The target is a bacterial plasmid stabilization system protein.

Target sequence: MERNEKVYQVIIASDANERMYDHFEFLARVSVNAANMLLDGLLKDIRNLRTDPFRYPVYNRPYLPVGKYHYILLNKRYRIVYQIIGNQVFVDDIQDCRQDDDKSILNK

Starting nanobody, numbered sequentially along the chain: EVQLVESGGGVVQPGGSLRLSCAASGFTISDYAMYWYRQAAGIERELIASINRKGSTFYVDSVKGRFTISRDNSENTMYLQMNSLRAEDTGLYYCARLHYTGTLSDNLSGRLKLYWGQGTLVTVSS

Computed backbone of the complex, before any changes:
Amino acid sequence: MERNEKVYQVIIASDANERMYDHFEFLARVSVNAANMLLDGLLKDIRNLRTDPFRYPVYNRPYLPVGKYHYILLNKRYRIVYQIIGNQVFVDDIQDCRQDDDKSILNK
Amino acid sequence: EVQLVESGGGVVQPGGSLRLSCAASGFTISDYAMYWYRQAAGIERELIASINRKGSTFYVDSVKGRFTISRDNSENTMYLQMNSLRAEDTGLYYCARLHYTGTLSDNLSGRLKLYWGQGTLVTVSS
């Protein structure tokens, strides 16, 4: 029996969850409102991964297998990096692009 | 229930030192980012220092080198050591904890907010 849409279970890895809270804590130093704006954007983007998660670009880095990861760019600054395994989407990193290009938790 | 109780404020001469305490109850202090703010009369509260869950610290330029934030997890207490105090350091000092009211999932909505203590007064005067 075929469904009208495929729905994925989204799982935030513990390391990505820690990185997300690090970003909230950093922004809240100057503005709790700015931290909540990031929170709202992340929740919207993570919710959108429930459907059609292949629509976002492949995330390529020299230290990663080709085609394994995808990403969402949020506010031109934060990158939600995820992989799709079966009916599950694993959010493995949430990066601040100005600090994390060479120091991703996915490198190594 | 979450409570933050500041203490250690008082009257001190310029150049003097004070150590503020923020005793926490209802939560484990090392699980949250913690902040010190101050409020001079007629001014909005301003951040002065923070310590994140991993122990990394931040200071605004006006207190760098003079103030030290720390915590003692066995006492569930955060501290602010204030040295070389100046008249412009006078104000009401608050500790705060960052809190997220929701869970992160595909149906989540939530908010970040600060829980505040009552404050402790620091007066630097001749």
């Amino acid at each position: 029996m075929e469904r009208n849409e495929k729905v994925y279970q989204v799982i935030i890895a513990s390391d990505a969850n820690e990185r997300m809270y690090d970003h909230f804590e950093f922004l809240a130093r100057v503005s709790v409102n700015a931290a909540n704006m990031l929170l709202d954007g992340l929740l919207k983007d993570i919710r959108n991964l429930r459907t059609d998660p292949f629509r976002y670009p492949v995330y390529n880095r020299p230290y990663l297998p080709v085609g394994k990861y995808h990403y969402i760019l949020l506010n031109k600054r934060y990158r939600i990096v995820y992989q799709i395994i079966g009916n599950q989407v694993f959010v493995d990193d949430i990066q601040d692009c100005r600090q994390d290009d060479d120091k991703s938790i996915l490198n190594k | 229930e979450v409570q933050l109780v500041e203490s250690g404020g008082g009257v001190v001469q310029p150049g003097g030192s004070l150590r503020l305490s923020c005793a926490a109850s209802g939560f484990t202090i090392s699980d949250y980012a913690m902040y010190w703010y101050r409020q001079a009369a007629g001014i909005e509260r301003e951040l002065i220092a923070s310590i994140n869950r991993k122990g990394s610290t931040f200071y605004v330029d006006s207190v760098k080198g003079r103030f030290t934030i720390s915590r003692d997890n066995s006492e569930n207490t955060m501290y602010l050591q204030m040295n070389s105090l100046r008249a412009e350091d006078t104000g009401l000092y608050y500790c705060a904890r960052l809190h997220y009211t929701g869970t992160l999932s595909d149906n989540l909505s939530g908010r970040l907010k600060l829980y505040w203590g009552q404050g402790t007064l620091v007066t630097v005067s001749s």

All structures and changes in binding described here are computed predictions, not measurements.

## Variant 1: positions 58 and 100

The binder's phenylalanine 58 is mutated to tyrosine in CDR2, and tyrosine 100 to phenylalanine in CDR3. Phe58 rests against target Arg29, and Tyr100 against target Tyr21 and Leu39. The variant comes out ahead in the prediction, and both mutations are carried forward.

Both new rings keep their partners, while binder Leu108 moves from target Leu43 to Arg47. Losing a hydroxyl may suit the nonpolar surroundings of position 100, but this pair cannot show which mutation helps.

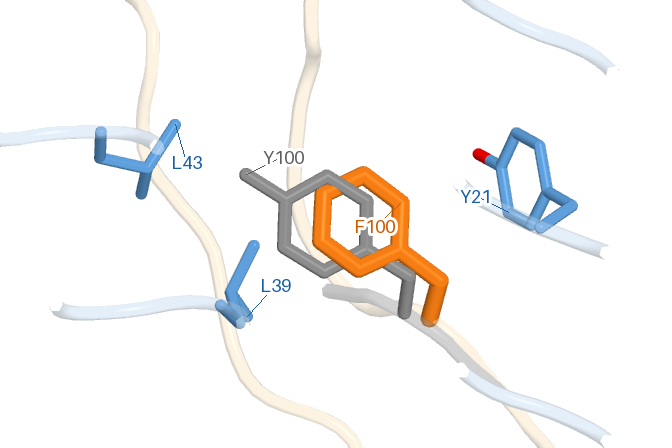
Tyrosine 100 to phenylalanine, with the old side chain gray, the new one orange, and target Tyr21, Leu39 and Leu43 blue. These views use one predicted model apiece and draw its polar contacts as dashes; the discussion ignores those that don't recur across predictions.

## Variant 2: positions 35 and 112

Tyrosine 35 changes to leucine in CDR1, and leucine 112 to tyrosine in CDR3. Tyr35 hydrogen bonds to the backbone of target Glu25 and touches Ala28 and Arg29. Leu112 sits among target Phe24, Ala35 and Leu39, its backbone hydrogen bonded to Asn36. The calculation strongly disfavors the pair.

Leu35 makes no lasting contact, and Tyr112 loses target Ala35. Either the missing hydrogen bond at 35 or an awkwardly large ring at 112 could be responsible.

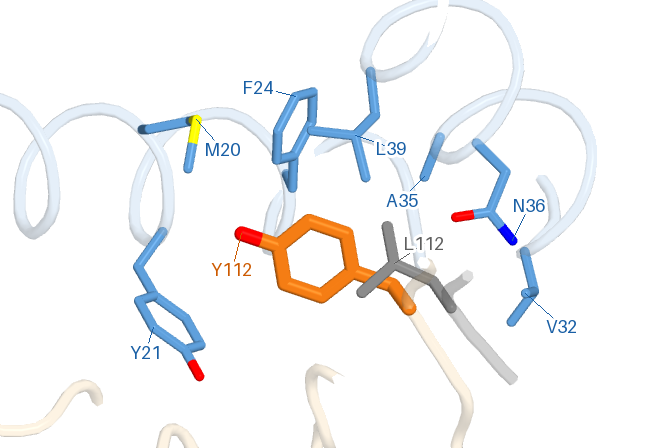
Leucine 112 to tyrosine, among target residues including Phe24, Ala35, Asn36 and Leu39.

## Variant 3: position 112

Leucine 112, which contacts target Phe24, Ala35 and Leu39, is now mutated alone to threonine. The result is a far poorer predicted binder.

Thr112 keeps target Ala35 and the backbone hydrogen bond to Asn36, but reaches neither Phe24 nor Leu39. A short, partly polar side chain probably leaves this hydrophobic patch underfilled.

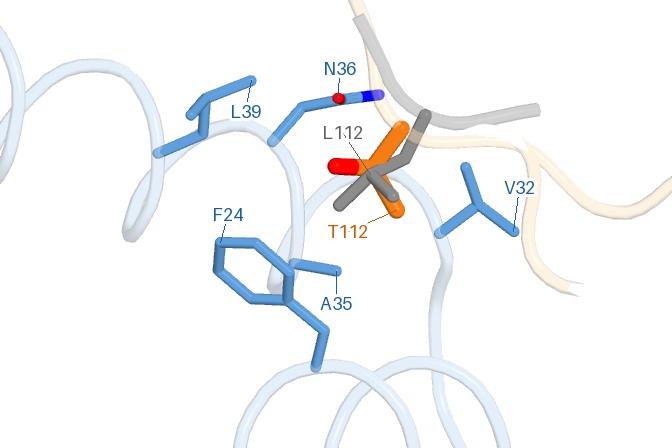
Leucine 112 to threonine, near target Phe24, Ala35, Asn36 and Leu39.

## Variant 4: position 100

The mutation is phenylalanine 100 to methionine, replacing the ring that meets target Tyr21 and Leu39. The variant comes out about level in the prediction, and Phe100 stays.

Met100 holds the same partners and adds target Phe24. This suggests that nonpolar bulk matters more here than aromaticity.

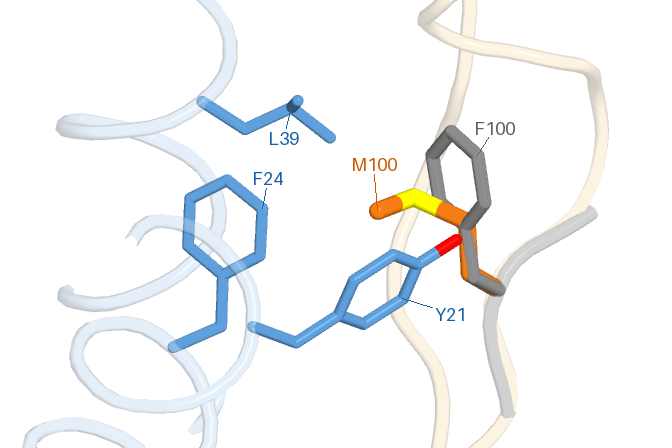
Phenylalanine 100 to methionine, with target Tyr21, Phe24 and Leu39.

## Variant 5: position 112

Mutating leucine 112 to aspartate places a carboxylate at the position facing target Phe24, Ala35 and Leu39. This variant falls far behind in the prediction.

Asp112 only hydrogen bonds to target Asn36. The binder shifts, and its Lys54 loses a salt bridge to target Asp22. The likely cause is the cost of stripping water from a charge on a nonpolar surface.

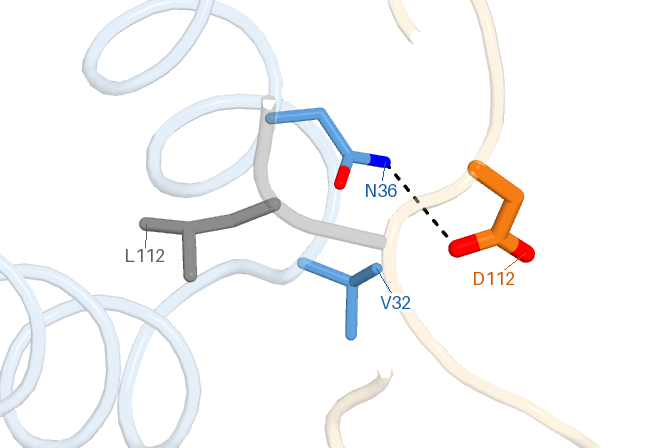
Leucine 112 to aspartate near target Val32 and Asn36, with the old binder superimposed on the new pose.

## Variant 6: positions 33 and 110

Alanine 33 changes to histidine in CDR1, and glycine 110 to glutamine in CDR3. Ala33 lies against target Glu25, while Gly110 grazes target Leu39 and Leu43. The pair is heavily disfavored by the calculation.

The binder can no longer be placed reliably, so its new contacts are unknown. Both mutations enlarge very small residues, making crowding plausible at either site.

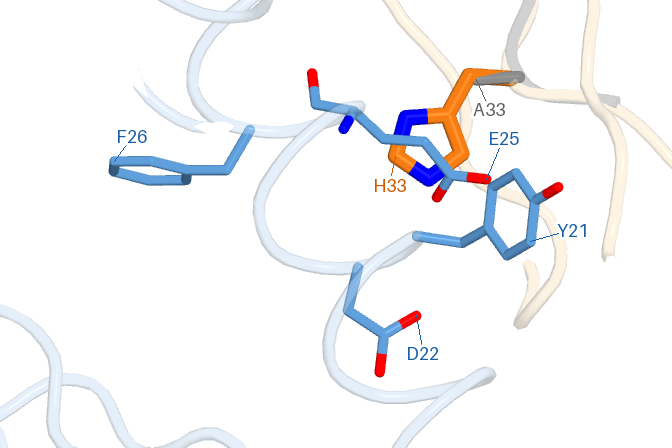
Alanine 33 to histidine, overlaid on the earlier pose beside target Tyr21, Asp22, Glu25 and Phe26.

## Variant 7: position 100

Phenylalanine 100, the partner of target Tyr21 and Leu39, is mutated to serine. Predicted binding is much poorer than for the best design so far.

Ser100 only brushes target Tyr21, the binder shifts, and its Leu108 loses contacts with target Ile46 and Arg47. Serine appears too small and polar to seat this part of CDR3.

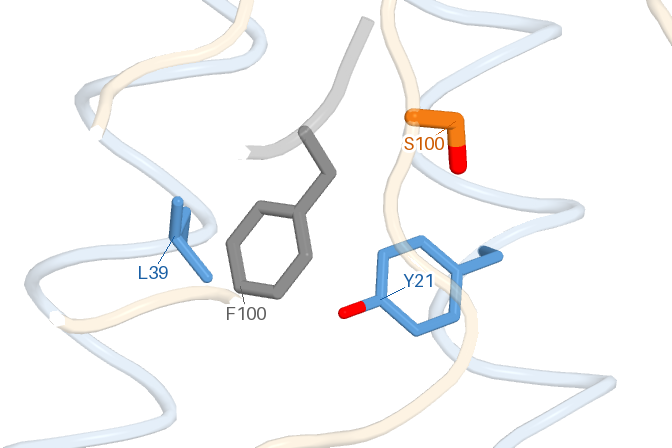
Phenylalanine 100 to serine, with target Tyr21 and Leu39.

## Variant 8: positions 35 and 98

This variant combines tyrosine 35 to tryptophan with leucine 98 to lysine in CDR3. Tyr35 hydrogen bonds to the target backbone at Glu25, and Leu98 touches target Phe24, Glu25 and Ala28. It comes out far behind in the prediction.

No dependable bound arrangement emerges. Tryptophan removes the bonding hydroxyl and lysine brings charge into a packed site, so either may disrupt the fit.

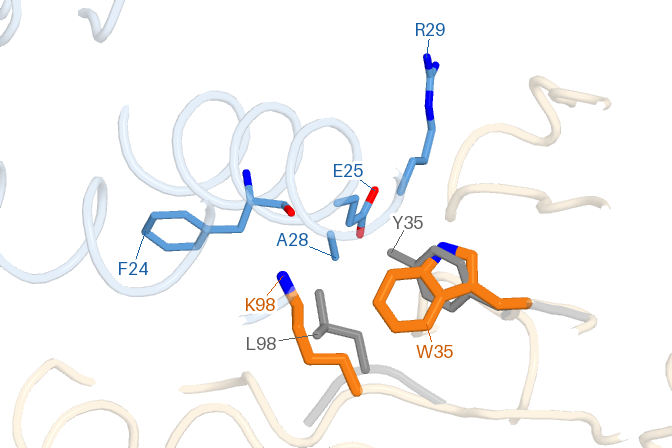
Leucine 98 to lysine and tyrosine 35 to tryptophan, overlaid on the earlier pose with target Phe24, Glu25, Ala28 and Arg29.

## Variant 9: positions 53 and 98

Arginine 53 changes to histidine in CDR2, and leucine 98 to phenylalanine. Arg53 forms salt bridges with target Glu18, Asp22 and Glu25, while Leu98 meets target Phe24, Glu25 and Ala28. The calculation disfavors this variant by a wide margin.

Its placement on the target is uncertain. Histidine is shorter than arginine and mostly neutral, and phenylalanine may crowd position 98, but their effects cannot be separated.

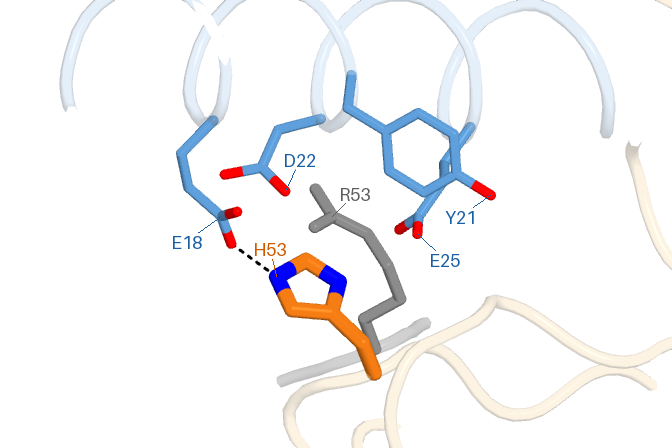
Arginine 53 to histidine, with target Glu18, Tyr21, Asp22 and Glu25.

## Variant 10: position 110

Glycine 110, in faint contact with target Leu39 and Leu43, is mutated to asparagine. This gives a much poorer predicted binder.

Asn110 makes the same faint contacts, but binder Leu108 loses target Ile46 and its hydrogen bond to Arg47. Glycine may permit a loop shape or close approach that larger residues hinder.

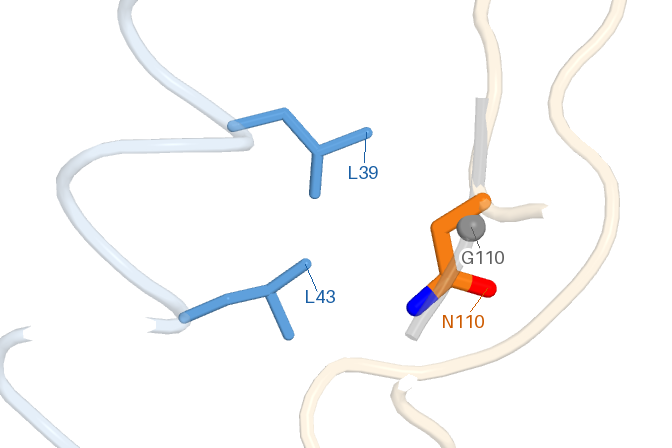
Glycine 110 to asparagine, beside target Leu39 and Leu43.

## Variant 11: position 52

In CDR2, asparagine 52, which just reaches target Glu25, is mutated to serine. The calculation favors the change, so Ser52 joins Tyr58 and Phe100 in the best design so far.

Ser52 touches target Glu25 just as lightly, and the contacts do not explain the gain.

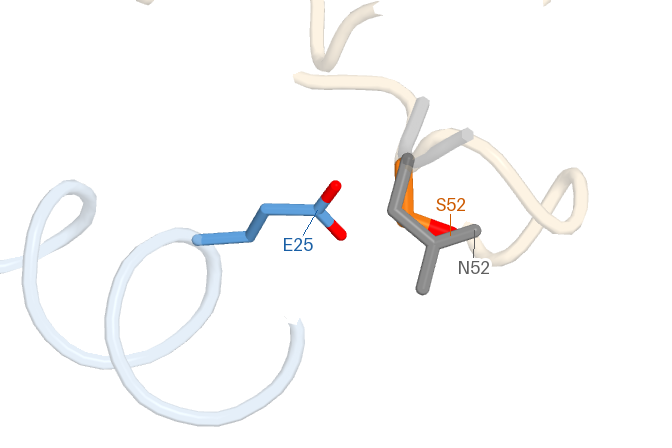
Asparagine 52 to serine, beside target Glu25.

## Variant 12: position 100

Mutating phenylalanine 100 to tyrosine restores the starting residue against target Tyr21 and Leu39. The variant comes out behind in the prediction.

Tyr100 has the same partners, so its hydroxyl probably pays a cost for partial burial. This isolated change supports a contribution from Phe100 in variant 1, leaving that of Tyr58 unknown.

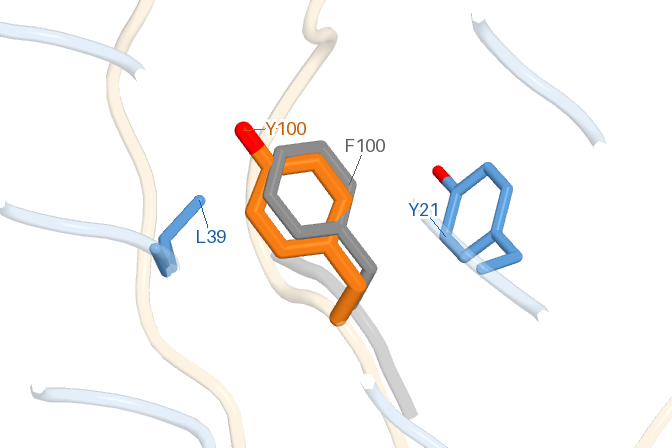
Phenylalanine 100 to tyrosine, with target Tyr21 and Leu39.

## Variant 13: positions 50 and 98

Serine 50 changes to threonine in CDR2, and leucine 98 to tyrosine. Ser50 skims target Arg29, and Leu98 rests on target Glu25 and Ala28. The prediction puts this pair far behind.

The model finds no trustworthy pose, as with the other pairs that replace Leu98. That pattern suggests a tight site at 98, although no variant tests it alone.

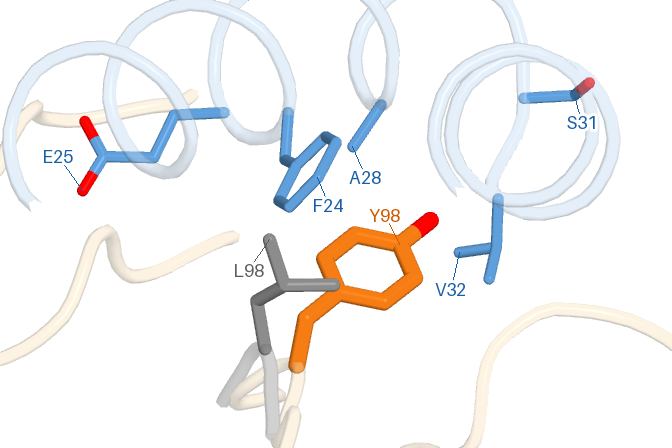
Leucine 98 to tyrosine, overlaid on the earlier pose near target Phe24, Glu25, Ala28 and Val32.

## Variant 14: positions 106 and 108

Within CDR3, aspartate 106 changes to glutamate and leucine 108 to isoleucine. Asp106 lightly touches target Arg50. Leu108 lies against target Ile46 and Arg47, with a backbone hydrogen bond to the latter. The variant is a poorer predicted binder.

Glu106 has no stable partner. Ile108 meets target Ile12, Met20, Leu43 and Ile46 but gives up Arg47. The new packing may not repay that loss, though either mutation could carry the cost.

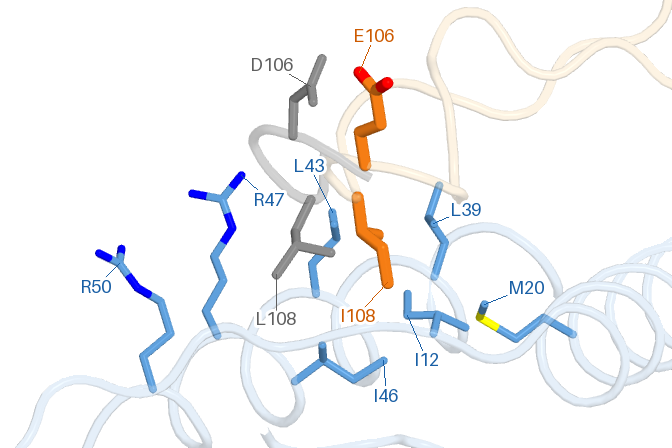
Leucine 108 to isoleucine and aspartate 106 to glutamate, with target residues including Ile12, Met20, Ile46, Arg47 and Arg50.

## Variant 15: positions 50 and 53

The mutations are serine 50 to tryptophan and arginine 53 to phenylalanine. Ser50 grazes target Arg29, while Arg53 pairs with target Glu18, Asp22 and Glu25. The calculation disfavors the combination.

Trp50 now leans on target Arg29, which binder Tyr58 no longer does. Phe53 touches target Asp22 and Glu25 without forming salt bridges. Lost charge pairing plausibly outweighs the added packing, but neither mutation is isolated.

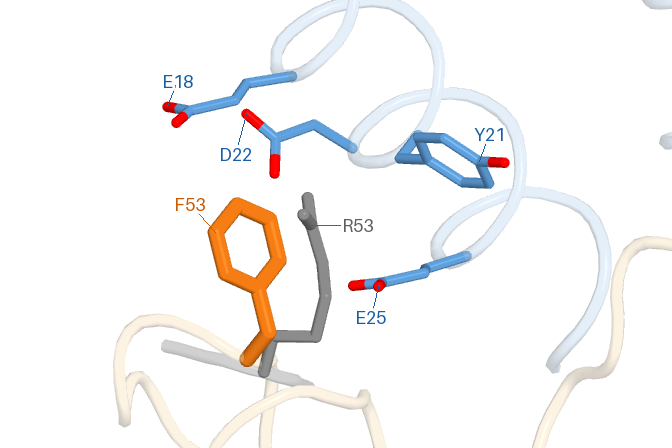
Arginine 53 to phenylalanine, with target Glu18, Tyr21, Asp22 and Glu25.

## Variant 16: position 108

Leucine 108, lying against target Ile46 and Arg47, is mutated to glutamine. In the prediction, it falls behind the best design so far.

Gln108 loses those partners and the backbone hydrogen bond, and merely brushes target Leu43. A polar amide seems ill suited to this largely hydrocarbon surface.

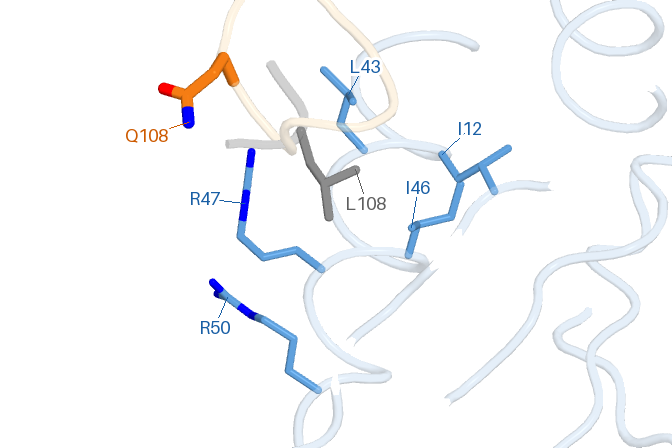
Leucine 108 to glutamine, near target Leu43, Ile46 and Arg47.

## Variant 17: positions 56 and 111

Serine 56 changes to glutamine in CDR2, and arginine 111 to tryptophan in CDR3. Ser56 hardly reaches target Arg29, whereas Arg111 rests on target Asn36. The result is a far poorer predicted binder.

The modelled complex is too uncertain to supply contacts, so the cause remains open.

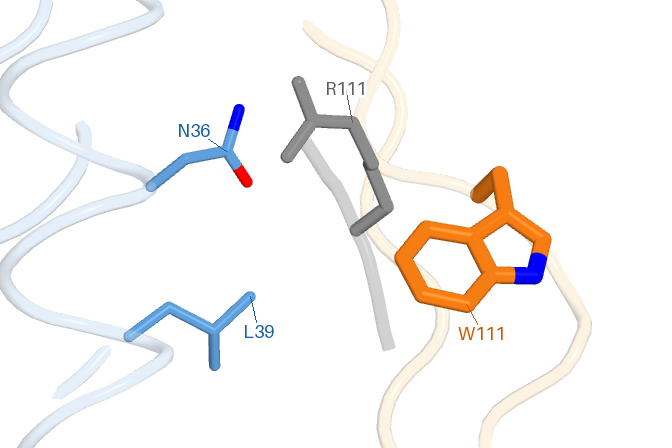
Arginine 111 to tryptophan, overlaid on the earlier pose beside target Asn36 and Leu39.

## Variant 18: positions 102 and 108

In CDR3, glycine 102 changes to leucine and leucine 108 to isoleucine. Gly102 has no consistent target contact, and Leu108 meets target Ile46 and Arg47. This variant is disfavored by the calculation.

Leu102 gains target Met20, and Ile108 keeps the old contacts while adding Arg50, although binder Arg111 loses target Asn36. These contacts do not readily explain the result, and strain in the loop is one possibility.

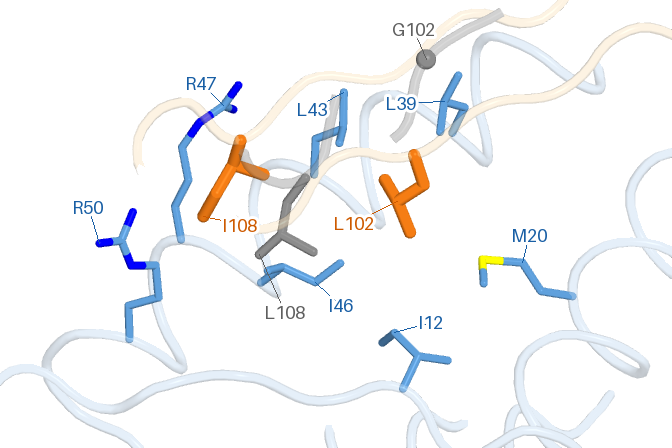
Leucine 108 to isoleucine and glycine 102 to leucine, with target residues including Met20, Ile46, Arg47 and Arg50.

## What the predictions favor

The best design overall is variant 11, carrying asparagine 52 to serine, phenylalanine 58 to tyrosine and tyrosine 100 to phenylalanine. It is a far better predicted binder than the start, and its interface is modelled with confidence.

Final sequence: EVQLVESGGGVVQPGGSLRLSCAASGFTISDYAMYWYRQAAGIERELIASISRKGSTYYVDSVKGRFTISRDNSENTMYLQMNSLRAEDTGLYYCARLHFTGTLSDNLSGRLKLYWGQGTLVTVSS

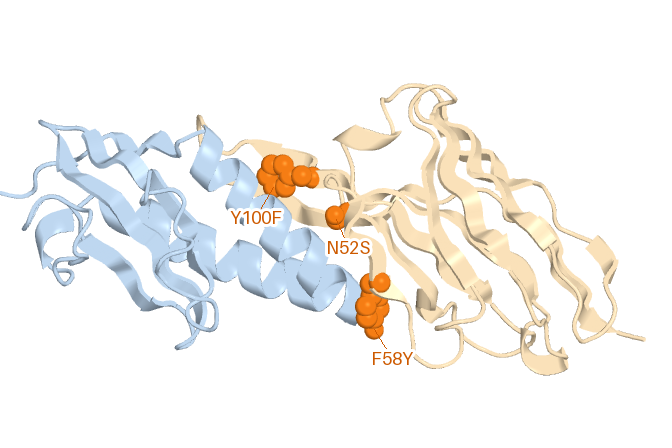
The final complex, with the target pale blue, the binder pale orange and side chains that differ from the start as orange spheres.

Against the target's hydrophobic helical surface, the predictions favor nonpolar side chains in CDR3. Position 112 prefers leucine against target Phe24, Ala35 and Leu39. Position 100 takes phenylalanine or methionine against target Tyr21 and Leu39, and position 108 does best with leucine beside target Ile46 and Arg47. Glycine at 110 and serine at 52 are also favored, despite making little contact.

Paired mutations give less certain support for keeping the binder's positive Arg53 opposite target Glu18, Asp22 and Glu25, its Tyr35 hydrogen bonded to the target backbone, and its Leu98 against target Glu25 and Ala28.

The calculations argue against small polar residues at 100 and 112, negative charge at 112, a polar amide at 108, a larger residue at 110, and probably aromatic or charged residues at 98. They favor preserving a close, chemically matched fit over simply adding contacts.